Engineer: What surface does this nanobody cover on its target, a pentapeptide repeat-containing protein from Nostoc?

Target: MDAEEFLERYAAGTRQFHKGNRQGIDLKGADLSEIDLFSANWNGADLSEATLIRAKLNSTSLSRASLTNANLSGIEGSSINLSWADLSDADLQQIAIKRATNKSNTGLCFMIYFCGGFDQKLL

Starting nanobody: EVQLQASGGGFVQPGGSLRLSCAASGSTSKIAAMGWFRQAPGKEREFVSAISVIVEGESYYADSVKGRFTISRDNSKNTVYLQMNSLRAEDTATYYCAPFTARGTRLVIDYWGQGTQVTVSS

Structure prediction before any mutation:
């Protein structure tokens, strides 16, 4: 399923896109509010400037996705993989993400200090 | 524009406790985590603790403060707290809070607020 077919189903009212492998899908600027991506693999997706308000992302993988300038306000879920995702300028207001009991989930690598991505400006 | 104000410092005897507060205001929607750092005279600024804004329940501590310090966040406010117990002379420093924001695939600190002084002395 390419981006055009995907967006046609979304425009028709479909919100549940469970368990798909859509790596690298180009959805730049798309309105995907309230989408449910349970267990989907969207690694490397271009979601820059997309609107994902109140999206449900349980067990969703967004590793290496571009989320620059995306509106992620109100997203929720557990066990989300955001490893190496680009969150520059994303709206993160009212996010409700709970990590799973398995601390090896890539969601734990989001914190820059413990995943080696910390960049503190020199004084 | 994010504005950060750290407060709650003071003088305390060894073994005492203090609670620091950090209130964030302004354009806070892009903050991914909040952290505490400290700097003693003549030393480099060092990490103390951080709490994720994105992932509920994720917090981190420097080894030197584990078991003595607890970071927490007020879910209804953009306020982070650092409960410091069993304070030692080596905890004497200026404490800073800072927001982490995303730049590329990394979290960075672009701004340091004013610090609050913690002095542990008998």
């Amino acid at each position: 399923m390419d981006a055009e077919e995907f967006l046609e189903r979304y425009a028709a009212g479909t919100r549940q896109f469970h368990k798909g492998n859509r790596q690298g899908i180009d959805l730049k600027g798309a309105d995907l509010s309230e989408i449910d991506l349970f267990s989907a693999n969207w690694n490397g997706a271009d979601l820059s400037e997309a609107t994902l308000i109140r999206a449900k992302l349980n067990s969703t993988s967004l590793s290496r996705a571009s989320l620059t300038n995306a509106n992620l306000s109100g997203i929720e879920g557990s066990s989300i993989n955001l490893s190496w995702a680009d969150l520059s300028d994303a709206d993160l207001q009212q996010i409700a993400i709970k990590r799973a009991t398995n601390k090896s989930n890539t969601g734990l690598c989001f914190m820059i200090y413990f995943c080696g991505g910390f960049d503190q400006k020199l004084l | 524009e994010v504005q950060l104000q750290a407060s709650g410092g003071g003088f305390v005897q060894p073994g005492g406790s203090l609670r620091l507060s950090c209130a964030a205001s302004g354009s806070t929607s892009k903050i991914a985590a909040m952290g505490w750092f400290r700097q003693a005279p003549g030393k480099e600024r060092e990490f103390v603790s951080a709490i994720s804004v994105i992932v509920e329940g994720e917090s981190y501590y420097a080894d030197s403060v584990k078991g003595r310090f607890t970071i927490s966040r007020d879910n209804s406010k953009n306020t982070v707290y650092l409960q410091m117990n069993s304070l030692r002379a080596e905890d004497t420093a200026t404490y800073y809070c800072a927001p982490f924001t995303a730049r590329g695939t990394r979290l960075v600190i672009d701004y340091w607020g004013q610090g609050t002084q913690v002095t542990v002395s008998s």

Analyst: It covers loops and a short strand between target W84 and R99, mixing hydrophobic and charged side chains, plus a nonpolar patch around target I112 and F118. Numbering is sequential along each chain, not an antibody scheme. Every structure and outcome here comes from computation, not laboratory measurement.

Engineer: In the binder's CDR3, I109 rests against target F118. What does I109→V do?

Analyst: Predicted affinity is about the same, so the starting design remains the current lead. Valine only grazes target Y113 and L123, but the pose shifts and binder W112 meets target L123, which may compensate.

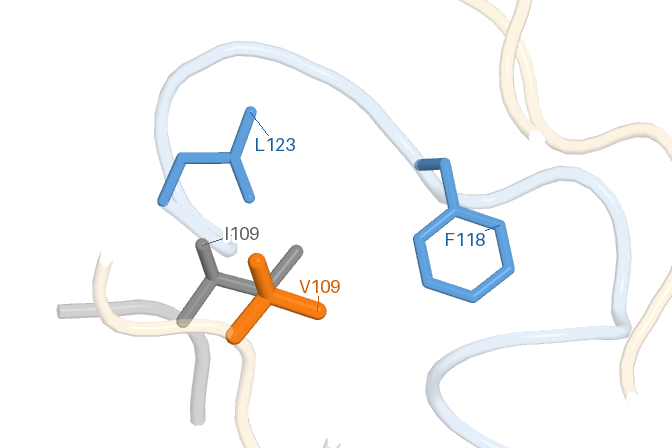
I109→V near target F118 and L123, with the old side chain gray, the new one orange and the target blue. These views use one predicted model apiece and draw its polar contacts as dashes; the text counts only contacts that most of the models share.

Engineer: And L107→N, where the CDR3 leucine lies against target I112?

Analyst: That candidate has lower predicted affinity. Asparagine contacts target C109 in a shifted pose. Despite new contacts elsewhere with target Q93 and F110, a polar amide probably replaces leucine poorly on this hydrophobic helix.

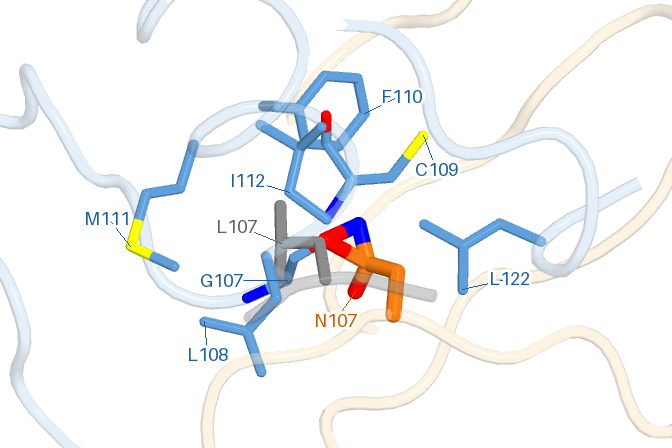
L107→N beside target L108, C109, F110 and I112.

Engineer: Its CDR3 neighbor R106 has no consistent partner. What about R106→Y?

Analyst: Predicted affinity hardly moves. Tyrosine brushes target Y113, while binder F37 and I109 come off target F118, suggesting those contacts are dispensable.

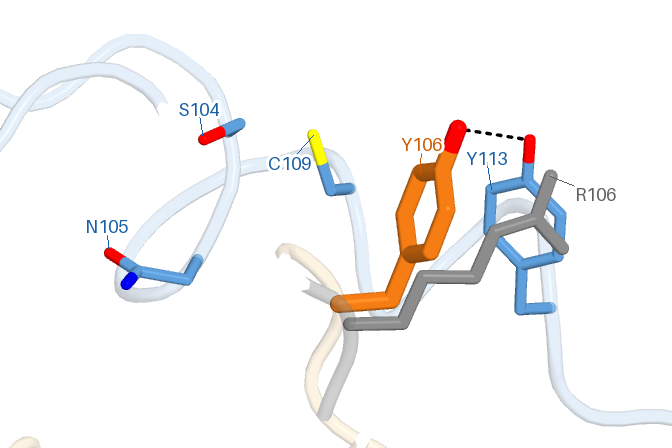
R106→Y near target C109 and Y113, with the old binder superimposed on the new pose.

Engineer: In CDR2, V55 touches target R99 and G57 has no stable contact. How does V55→I + G57→N fare?

Analyst: It leaves predicted affinity essentially unchanged. Isoleucine sits against target A100 and T106 instead, and asparagine finds no partner, so this looks like an even trade.

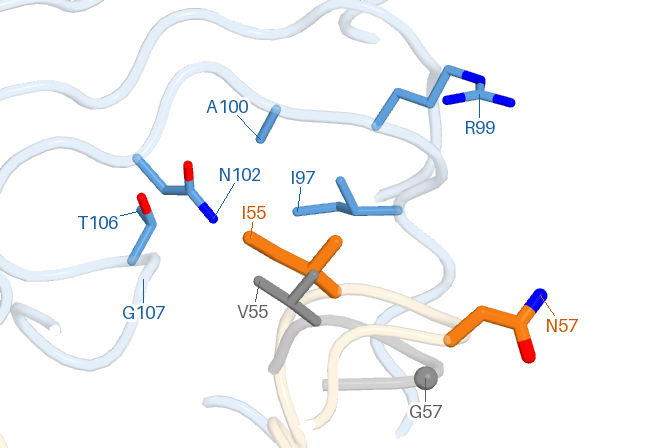
V55→I + G57→N near target R99, A100 and T106.

Engineer: K30 in CDR1 forms a salt bridge with target D89, while E58 in CDR2 is unengaged. What about K30→S + E58→M?

Analyst: Predicted affinity is lower. Serine still touches target D89 but cannot pair with its charge. As the pose moves, methionine reaches target T106 and binder S29 meets target D91. The missing bridge is a plausible cause, though either mutation could contribute.

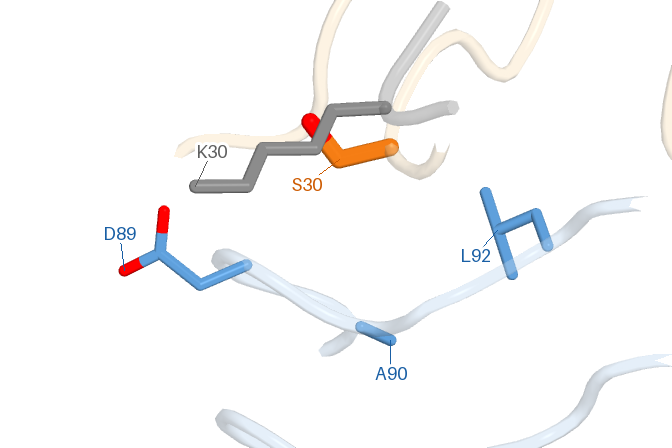
K30→S beside target D89, A90 and L92.

Engineer: What if that same partner of target D89 changes alone, as K30→D?

Analyst: Predicted affinity is far lower, and no reliable pose emerges. Aspartate would put one negative charge beside another, probably turning attraction into repulsion.

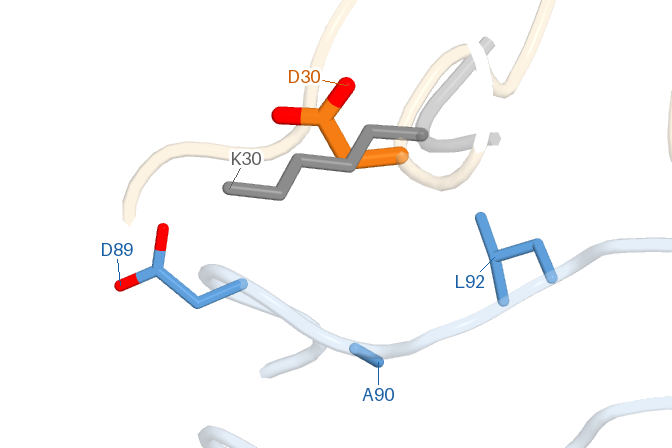
K30→D with target D89, A90 and L92.

Engineer: Consider A32→T + L107→T. The CDR1 alanine grazes target L92, and the leucine contacts target I112.

Analyst: The pair lowers predicted affinity. Binder T32 still only skims target L92. In an altered pose, binder T107 touches target L108 and hydrogen-bonds to its backbone, and binder W112 reaches target L123. Position 107 again seems to prefer a hydrophobic side chain, although this candidate does not isolate it.

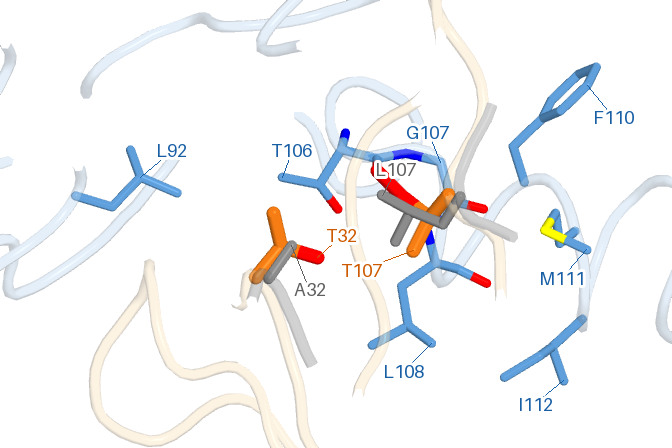
A32→T + L107→T near target L92, L108 and I112.

Engineer: T105 in CDR3 leans on target W84. What does T105→F give?

Analyst: Much the same predicted affinity. The pose adjusts and phenylalanine contacts the same tryptophan, so the larger ring apparently adds little.

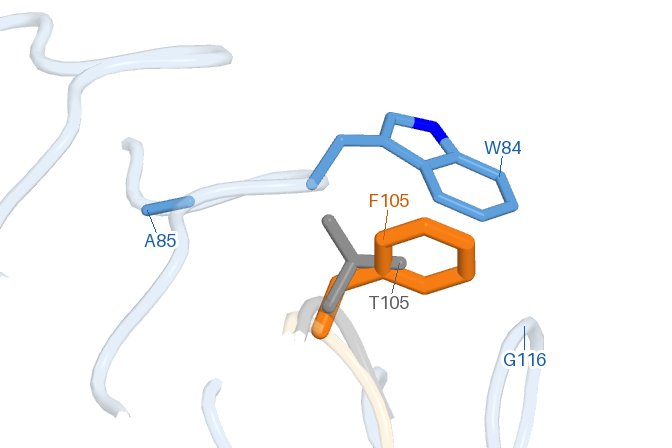
T105→F beside target W84, A85 and G116.

Engineer: And R106→N, at the binder arginine without a regular partner?

Analyst: Predicted affinity stays level. Asparagine is also unengaged, and the shifted binder loses packing between its E56 and target K98, and between its I109 and target F118. Both substitutions suggest position 106 contributes little.

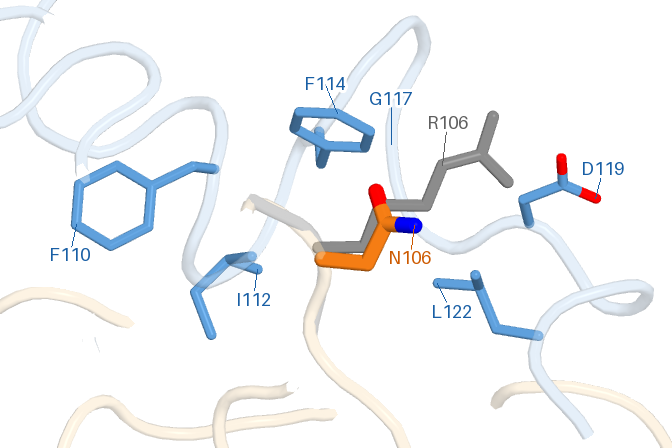
R106→N with target F110, I112, F114 and D119.

Engineer: F100 in CDR3 contacts target I112 and F118. How does F100→V compare?

Analyst: It comes out lower in predicted affinity. Valine makes no lasting contact, though binder Y60 meets target I112 as the pose changes. Valine is hydrophobic but probably too short to stand in for the ring.

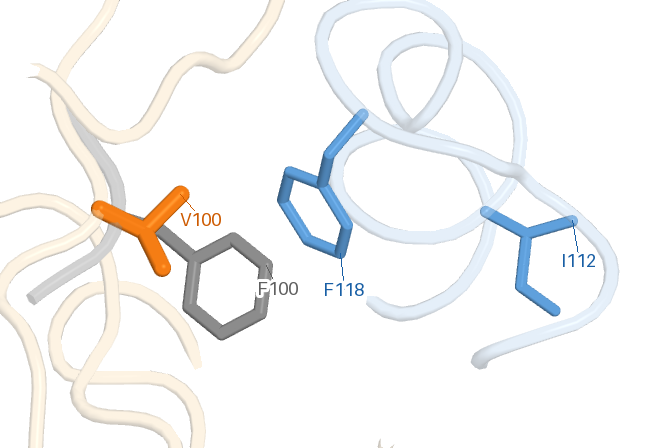
F100→V near target I112 and F118.

Engineer: What about E56→D + F100→S? Besides that ring, it replaces a CDR2 glutamate that touches target K98 and pairs backbones with target I97.

Analyst: Here too, predicted affinity is lower. In the shifted pose, aspartate keeps the backbone hydrogen bond but loses target K98, and serine scarcely reaches target F118. That fits a need for bulk at position 100, but the shorter acid may share responsibility.

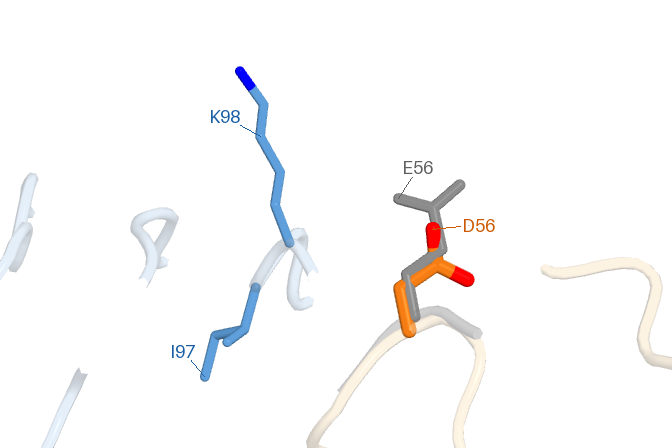
E56→D beside target I97 and K98.

Engineer: And V55→Y, at the CDR2 valine resting on target R99?

Analyst: Predicted affinity is higher, making this candidate the current lead. Tyrosine lies along target I97, K98 and R99. The pose shifts: binder I54 meets target I97 and binder E58 forms a salt bridge with target R99, while binder I109 leaves target F118. The broad ring probably covers this strand in a way isoleucine does not.

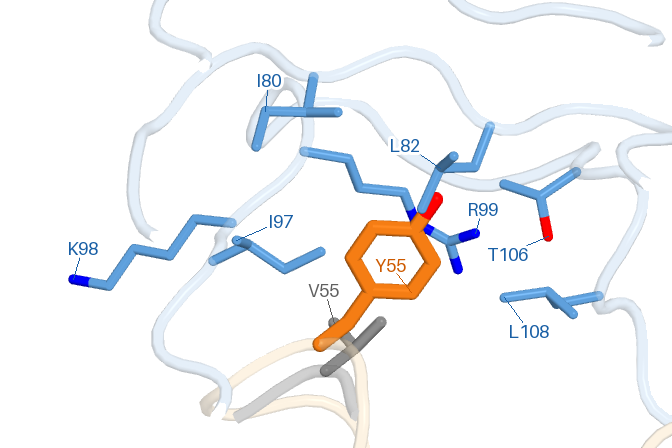
V55→Y alongside target I97, K98 and R99.

Engineer: With binder Y55 kept, what does I31→E + G104→T do? I31 in CDR1 brushes target L92, and the backbone of G104 in CDR3 hydrogen-bonds to target S88.

Analyst: It gives far lower predicted affinity. With no dependable pose, contacts cannot explain why. Glutamate may put charge in a nonpolar spot, or threonine may distort a turn that needs glycine's flexibility.

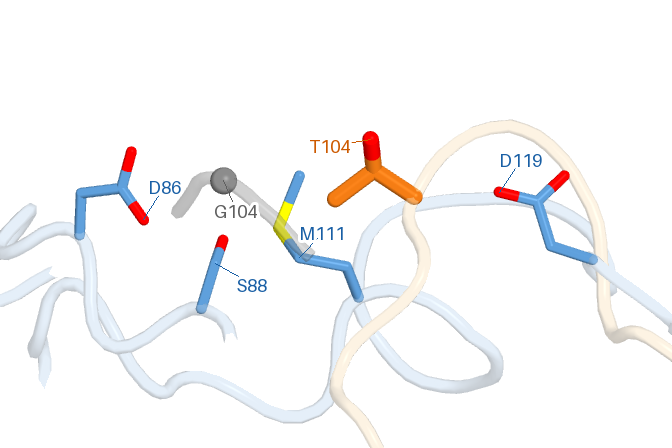
G104→T near target D86 and S88, with the variant superimposed on the earlier design's pose.

Engineer: In CDR3, A102 touches target L87 and T105 touches target W84. What about A102→Y + T105→H?

Analyst: This pair has higher predicted affinity and joins Y55 in the current lead. Tyrosine spans target L87 and L92, while histidine stays on target W84. The adjusted pose adds backbone hydrogen bonds from binder G104 to target L87 and from binder I54 to target I97, and that isoleucine's packing moves from target I97 to I95. Covering both leucines plausibly helps, but neither mutation is tested alone.

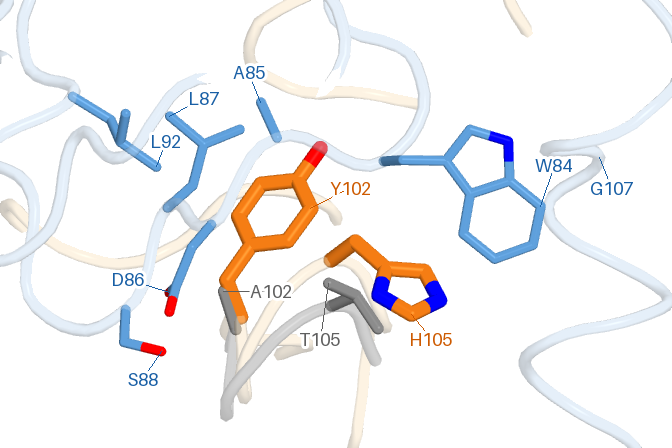
A102→Y + T105→H beside target W84, L87 and L92.

Engineer: Binder I31 and A32 both lightly touch target L92. How does I31→M + A32→L fare on that lead?

Analyst: Predicted affinity is much lower, and the pose is uncertain. Leucine may crowd the alanine's space, or methionine may unsettle CDR1, but there are no contacts to confirm either idea.

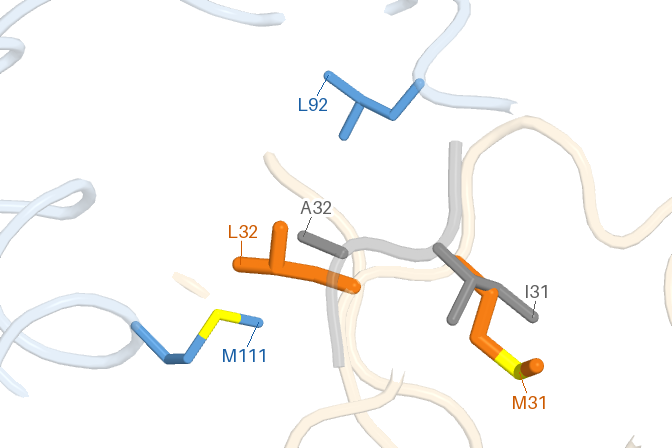
I31→M + A32→L near target L92 and M111.

Engineer: Binder E58 now lies against target R99 and pairs with its charge. What does E58→S do?

Analyst: It lowers predicted affinity. Serine hardly reaches the arginine, and a new hydrogen bond from binder K77 to the backbone of target I95 apparently cannot make up for the salt bridge.

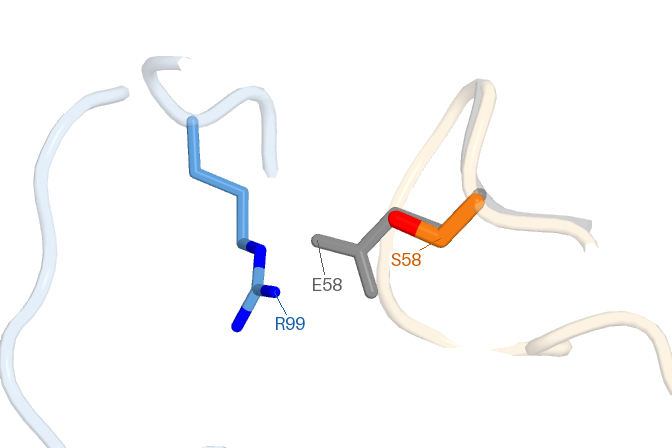
E58→S beside target R99.

Engineer: Which design is best overall?

Analyst: The one carrying V55→Y + A102→Y + T105→H. Its predicted affinity is far higher than the starting design's, and its interface is modelled with confidence.

Final nanobody: EVQLQASGGGFVQPGGSLRLSCAASGSTSKIAAMGWFRQAPGKEREFVSAISVIYEGESYYADSVKGRFTISRDNSKNTVYLQMNSLRAEDTATYYCAPFTYRGHRLVIDYWGQGTQVTVSS

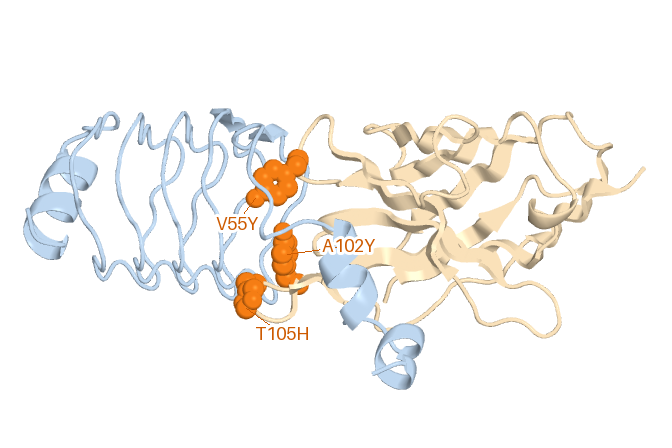
The whole final complex, with the target pale blue, the binder pale orange and side chains changed from the start as orange spheres.

Engineer: So what does this target want from a binder?

Analyst: The predictions favor aromatic rings at three binder positions: Y55 along target I97 to R99, F100 against target L108 and I112, and Y102 across target L87 and L92, the latter introduced together with H105 on target W84. They also favor hydrophobic binder L107 on the target helix, and complementary charges, with binder K30 facing target D89 and binder E58 facing target R99. Backbone hydrogen bonds from binder S29, I54, E56 and G104 line up the loops, and framework Y60 hydrogen-bonds to target R99.

Binder positions 105, 106 and 109 appear tolerant. The predictions argue against an acid at 30, a small side chain at 100, a polar one at 107 and serine at 58. They also suggest leaving binder I31, A32 and G104 alone, though that evidence comes only from paired mutations.